# Nanobody recognition of dihydrofolate reductase

The target, dihydrofolate reductase from Lactobacillaceae: MTKIKMVWAEDRQHAIGKDGGIPWHMPDDLKLFRDETVNTLMIMGRPTWVSIGRPLPKRTTVVMTRQEDWTPSYPEVKVIHSIEEAKNLIAKEERDITIAGGAAVYREFMPYSTDLIITRVDGVIDGDTFVDEVDLTQFQLKSSEPHAKDDNHDYAFVVERYERI

The starting nanobody, numbered sequentially: QVQLVESGGGLVQAGGTLKLSCAASGSTSSLSRMAWYRQAPGKQRELVASIRRIGTTEYADSVKGRFTISKDNAENTLYLRMNSLKPEDTAVYYCKAEKRVVPVENEYWGQGTQVTVSS

Co-folded model of the target and the binder:
């Protein structure tokens, strides 16, 4: 069964970003995001796409935007304008699906998600972008993997993996 | 969406001092790390020093004790103070900024500033 995976990292106040980026140096978190999105159909909002600025190898990028006449500068990047278009695209897809933000896209896809991969960062980043609190009663915690702060990481964190019941 | 402009390079005698500046503009409030790299003719670009948003610094062994990296967050400017310069420090020095965005990290580079150390 094709998975629809929600992937994000949040601080203690549910902040997921600041000024279109993530203001921490945590290479293991970066590797996690890469590993979860490679070989997937990756769906994101236009602000997230603009921040990335380029198509990423080994995954298909889909940008969701209400702007009907907006096009990316890259022909391999797909554009959709509604959750209904997303459902049609997902129905044809054999790979797993990843939802890569921002906050509005996480909110819109949450009812359809099968898996949550949430990194709990042990800090506060003075963020300007937040995720909604998730109703975890609809999910089963499958694993919880702590990562201590070390010389290469700004913060300690825990990777939590959930499956929808 | 981040622009970097280096300044402060020039010609200096061995044993001398230079201070490089890198002015950052654009979407800079979430940069995770900034760094100085250098490239001598015929060589690969190498890390000189870096500073993370939380203040942690790293230095190449060849410059430890002689160079100091610092950042002025109010002015969005990265500095490299270079003391006891040697002819082998001659290179183009580049400013780099790193911005983490969802599954990747974007890199931004300046155009470079030439440092020439005469014997």
């Amino acid at each position: 069964m094709t998975k629809i995976k929600m992937v994000w990292a949040e601080d203690r106040q549910h902040a997921i970003g600041k000024d279109g980026g993530i203001p921490w140096h945590m290479p293991d978190d970066l590797k996690l995001f890469r590993d979860e999105t490679v070989n997937t159909l990756m769906i994101m909002g236009r602000p997230t796409w603009v921040s990335i600025g380029r198509p990423l190898p080994k995954r298909t990028t889909v940008v969701m935007t209400r702007q009907e006449d907006w096009t990316p500068s890259y022909p391999e990047v797909k554009v959709i304008h509604s959750i209904e278009e997303a459902k049609n695209l997902i129905a044809k897809e054999e790979r797993d699906i990843t939802i890569a933000g921002g906050a509005a896209v996480y909110r819109e896809f949450m009812p359809y998600s099968t898996d949550l991969i949430i990194t709990r960062v042990d800090g506060v980043i003075d963020g300007d972008t937040f995720v909604d609190e998730v109703d975890l009663t609809q999910f089963q915690l499958k694993s919880s993997e702590p990562h201590a702060k070390d010389d290469n990481h700004d913060y300690a964190f825990v990777v939590e993996r959930y499956e929808r019941i | 969406q981040v622009q970097l402009v280096e300044s402060g390079g020039g010609l200096v005698q061995a044993g001398g001092t230079l201070k490089l500046s890198c002015a950052a503009s654009g979407s800079t409030s979430s940069l995770s790390r900034m760094a100085w790299y250098r490239q001598a003719p015929g060589k690969q670009r190498e890390l000189v020093a870096s500073i993370r948003r939380i203040g942690t610094t790293e230095y190449a062994d060849s410059v430890k004790g002689r160079f100091t990296i610092s950042k002025d967050n109010a002015e969005n400017t990265l500095y490299l103070r270079m003391n006891s310069l040697k002819p082998e420090d001659t290179a183009v020095y580049y400013c780099k900024a790193e911005k983490r965005v969802v599954p990747v990290e974007n890199e931004y580079w300046g155009q470079g500033t030439q440092v020439t150390v005469s014997s």

Every structure and binding outcome described here was predicted by computation, not measured.

## Candidate 1

The mutations were I to N at position 54, R to V at 100, E to F at 105 and N to Y at 106. The original residues contacted, respectively, target D154, D29 (through a salt bridge), L30 and R54. The predicted loss was large, and no reliable complex emerged to explain it.

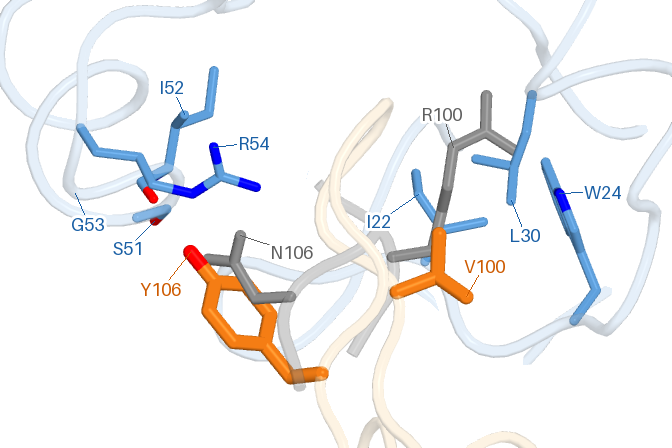
R to V at 100 and N to Y at 106 near target I22 and R54, with old side chains gray, new ones orange and target residues blue. The close-ups each come from a single predicted structure, whose polar contacts are dashed; only those that persist from model to model count as bonds in the text.

## Candidate 2

S to A at position 30 accompanied I to L at 54, K to R at 99 and Y to R at 108. Serine and lysine had hydrogen-bonded to the target backbone at K18 and D19, isoleucine touched target D154, and tyrosine had no consistent partner. The set was predicted to be very harmful, leaving the nanobody's placement uncertain.

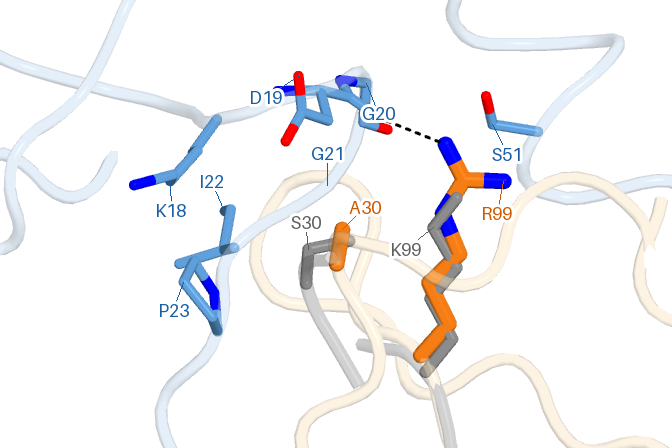
S to A at 30 and K to R at 99 near target K18 and D19.

## Candidate 3

S to P at position 30 replaced the serine that bonded to target K18 and lay against G21. A large predicted loss followed, with no dependable binding geometry. Proline lacks a hydroxyl and restricts the backbone, and either could have mattered.

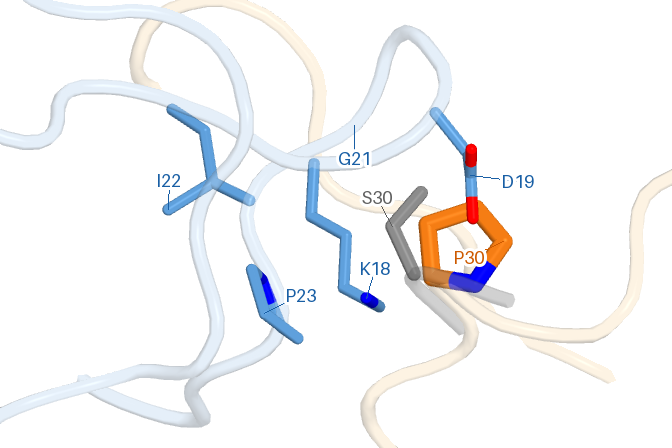
S to P at 30 near target K18 and G21.

## Candidate 4

This candidate combined S to I at position 30, R to Y at 52, V to W at 104 and N to V at 106, whose respective target partners included K18, D154, L56 and R54. It was predicted to be severely harmful. Without a credible complex, the cause remained unresolved.

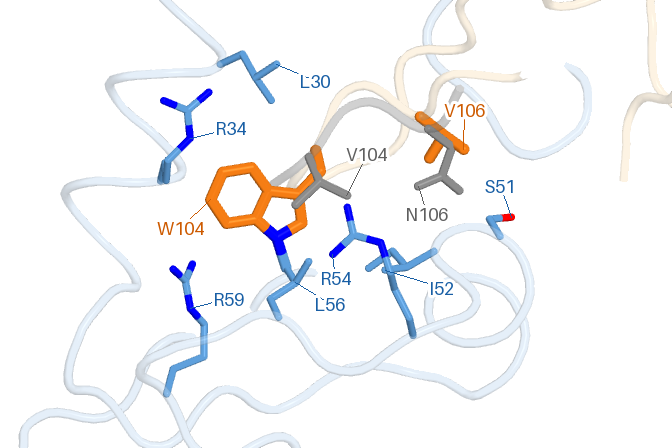
V to W at 104 and N to V at 106 near target R54 and L56.

## Candidate 5

The mutations were T to H at position 28, V to Q at 101, P to F at 103 and V to F at 104. Threonine's backbone had bonded to target D19, both valines touched I52, and proline met F33, M42 and L56.

The combination was predicted to be harmless, but offered no gain and was not retained. Binder F103 reached further target residues, including R34 and T37, while binder S27 lost its bonds to target D19. These changes may have cancelled.

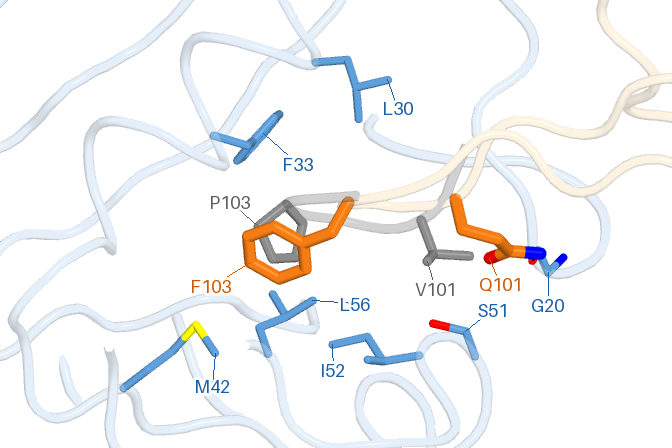
P to F at 103 and V to Q at 101 near target F33 and G20.

## Candidate 6

R to S at position 52 came with V to I at 102, P to L at 103 and V to F at 104. Arginine had paired with target D154, while the others covered a hydrophobic patch including target F33 and L56. The result was a large predicted loss, with contacts too uncertain to interpret.

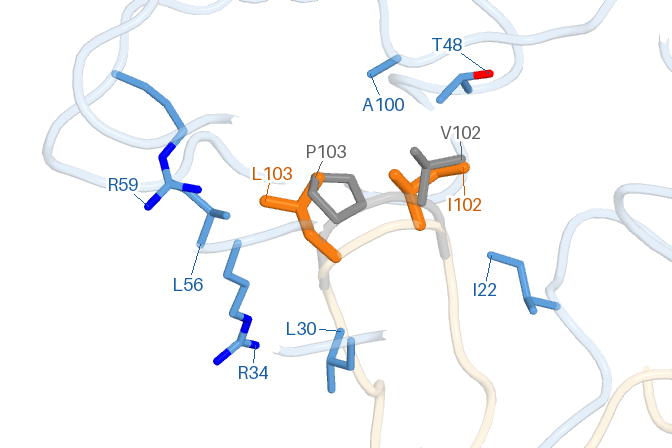
P to L at 103 and V to I at 102 near target L56 and A100.

## Candidate 7

P to A at position 103 removed the ring resting against target F33, M42 and L56. This was predicted to be helpful and entered the parent sequence. Alanine kept target F33 and reached R34, perhaps because a smaller, less constrained residue let the CDR3 loop settle better.

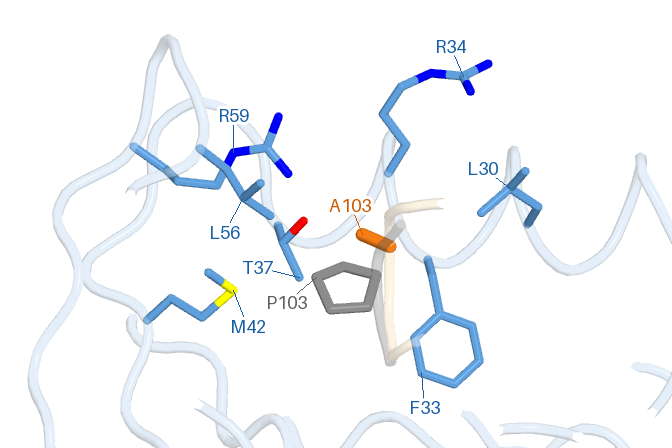
P to A at 103 near target F33 and R34.

## Candidate 8

CDR2 received R to T at position 52, R to Y at 53, I to T at 54 and T to M at 56. Binder R52 and I54 had contacted target D154, binder R53 lay against target P23 near the positively charged K18, and binder T56 lacked a stable contact.

A predicted gain made this the parent sequence. Both new threonines hydrogen-bonded to target D154, tyrosine met target P23, W24 and I125, and methionine lay along target D151 to D154. Reduced charge repulsion, new hydrogen bonds and broader packing could all have contributed.

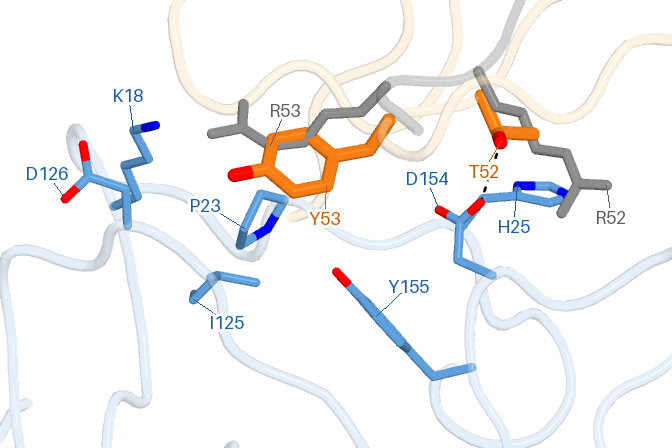
R to Y at 53 and R to T at 52 near target P23, I125 and D154.

## Candidate 9

V to F at position 101 enlarged a side chain touching target S51 and I52. It was predicted to be harmless, and the parent sequence stayed unchanged. The ring met target G20, G21 and S51, apparently exchanging one adequate surface for another.

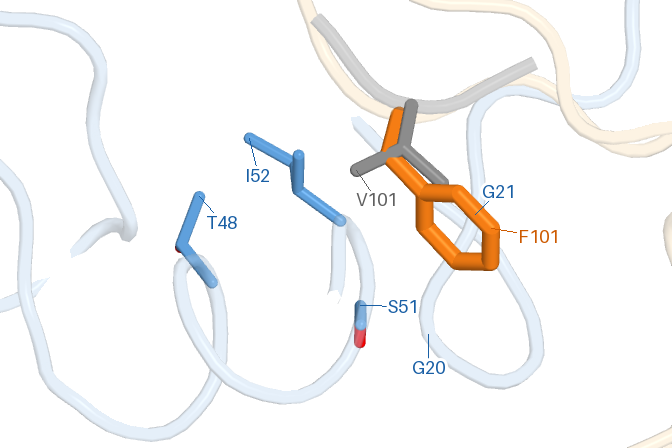
V to F at 101 near target G20, G21 and S51.

## Candidate 10

S to V at position 30 removed the hydroxyl bonded to the target's K18 backbone. The mutation was predicted to be harmful. Valine still touched target K18, G21 and P23, but the backbones of binder T28 and S29 lost their bonds to target D19, suggesting that serine helped align CDR1.

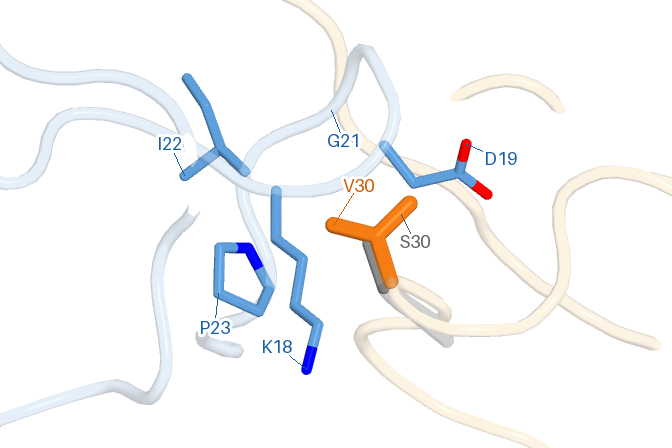
S to V at 30 near target K18 and D19.

## Candidate 11

The mutations were L to N at position 31, Y to K at 53, T to W at 54 and R to Y at 100. Leucine had grazed target P23, while the others engaged target W24, D154 and D29, respectively. A large predicted loss resulted, and no trustworthy arrangement showed which mutation mattered.

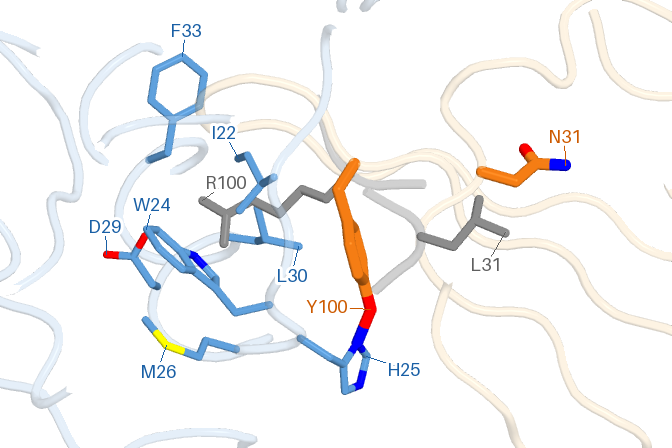
R to Y at 100 and L to N at 31 near target I22 and D29.

## Candidate 12

E to L at position 105 replaced an acid lying against target L30. It brought a predicted gain and joined the parent sequence. Leucine only brushed target L30 and R34, while the binder's A103 backbone bonded to target R34 and binder S32 met target H25. Removing charge beside a hydrophobic residue may have mattered more than direct packing.

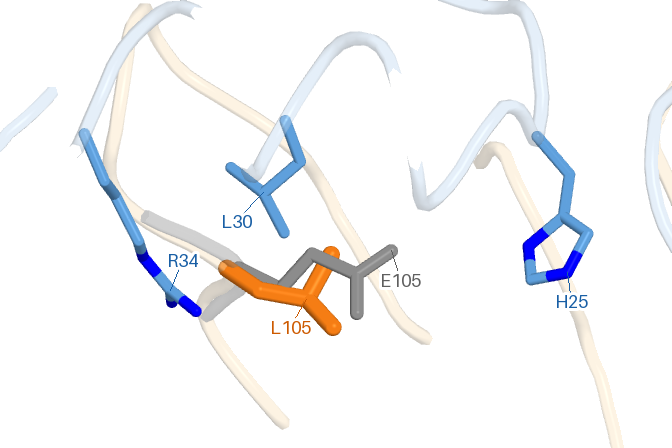
E to L at 105 near target L30 and R34.

## Candidate 13

V to I at position 102 accompanied three reversions: T to R at 52, T to I at 54 and A to P at 103. The threonines had bonded to target D154, and valine and alanine touched target F33.

Together they were predicted to be harmful. Arginine regained its salt bridge to target D154, but the threonine bonds and alanine's bond to target R34 disappeared, and binder Y53 left target W24 and I125. These losses plausibly outweighed the restored contacts.

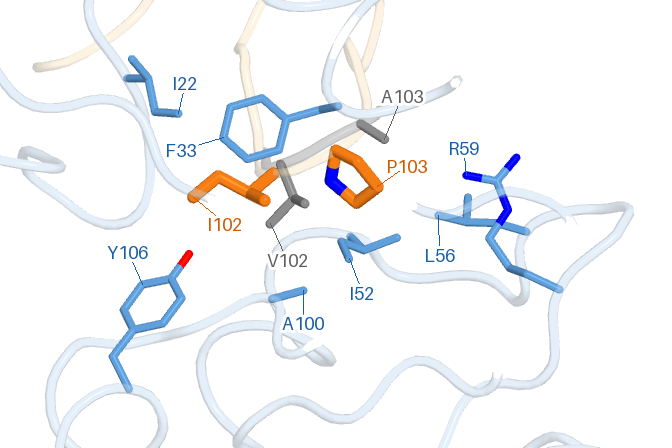
A to P at 103 and V to I at 102 near target F33 and L56.

## Candidate 14

R to Y at position 100 replaced the arginine that paired with target D29 and touched I22 and L30. The predicted loss was large. Tyrosine kept the backbone bond to target I22 and hydrogen-bonded to D29, suggesting that a neutral donor could not substitute for positive charge.

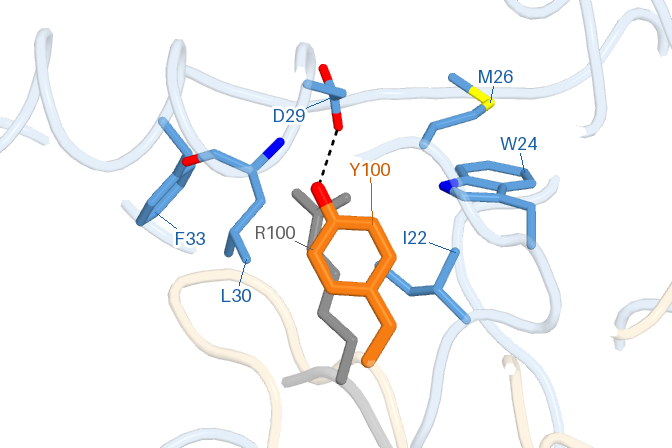
R to Y at 100 near target I22, D29 and L30.

## Candidate 15

S to Y at position 30 introduced a ring where serine met target K18, G21 and P23. This was predicted to be very harmful. Tyrosine lost the bond to target K18 and the contact with G21, and binder T28 released target D19. The hydroxyl probably lay too far out to replace serine's.

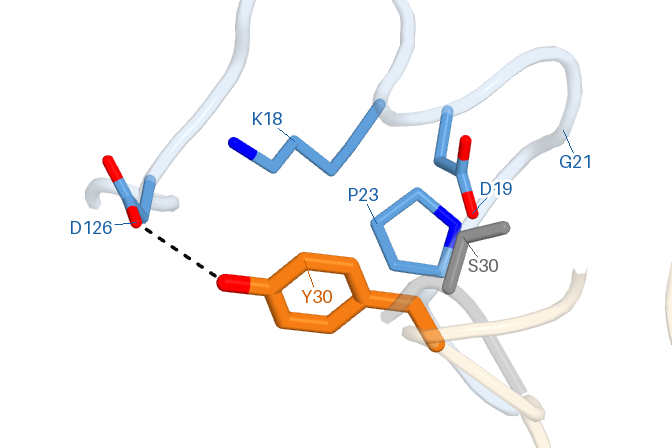
S to Y at 30 near target K18 and P23.

## Candidate 16

This candidate carried S to A at position 27, S to D at 32, T to G at 54 and N to Y at 106. Their respective target partners had been D19 (marginally), H25, D154, and S51 with R54.

The outcome was a predicted loss. Aspartate bonded to target H25 and tyrosine to the target's I52 backbone, but the threonine and asparagine side-chain bonds vanished, possibly costing more than was gained.

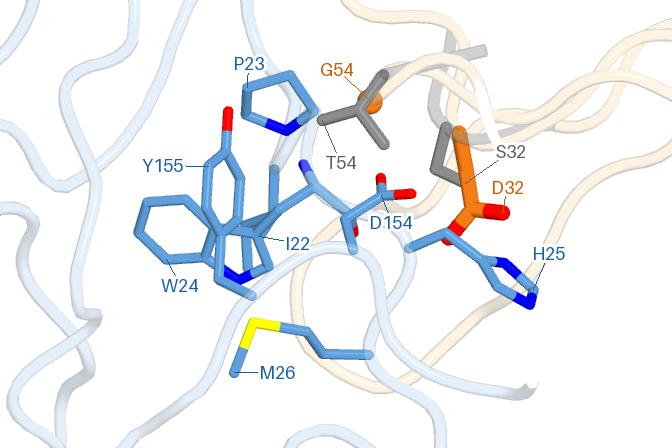
S to D at 32 and T to G at 54 near target H25 and D154.

## Candidate 17

L to V at position 31 joined S to R at 32, T to N at 54 and M to K at 56. Leucine had skimmed target P23, serine touched H25, and the others engaged the target loop around D154. The set was predicted to be strongly harmful, yielding no reliable structure from which to infer why.

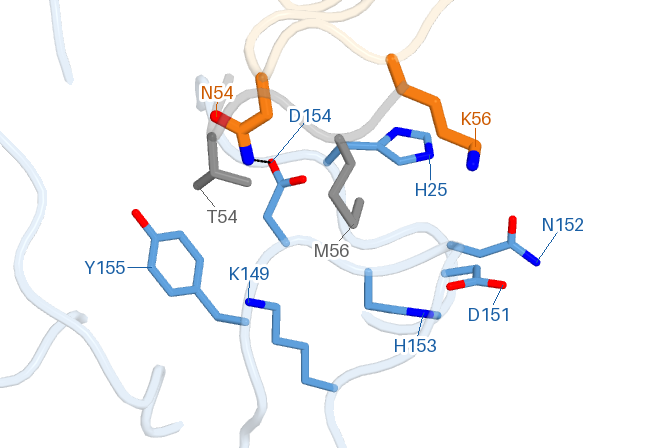
M to K at 56 and T to N at 54 near target D151 and D154.

## What the predictions favored

Candidate 12 was best overall, a large predicted gain over the start, carrying T52, Y53, T54, M56, A103 and L105.

Its sequence: QVQLVESGGGLVQAGGTLKLSCAASGSTSSLSRMAWYRQAPGKQRELVASITYTGMTEYADSVKGRFTISKDNAENTLYLRMNSLKPEDTAVYYCKAEKRVVAVLNEYWGQGTQVTVSS

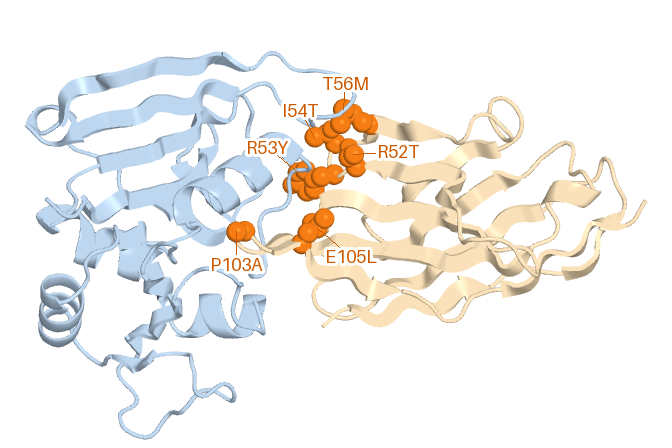
The final complex, with the target pale blue, the binder pale orange and mutated side chains as orange spheres.

The predictions favored two anchors on the binder: a small hydrogen-bonding serine at 30 for the target's K18 backbone, and a positive arginine at 100 for target D29. In CDR2 they favored, as a group, threonines at 52 and 54 for target D154, an aromatic residue at 53 and methionine at 56. In CDR3 they favored alanine at 103, amid valines covering target F33, I52 and L56, and uncharged leucine at 105. Binder position 101 tolerated phenylalanine.

They argued against proline, valine or tyrosine at binder position 30, tyrosine at 100, and a return to proline at 103 or glutamate at 105.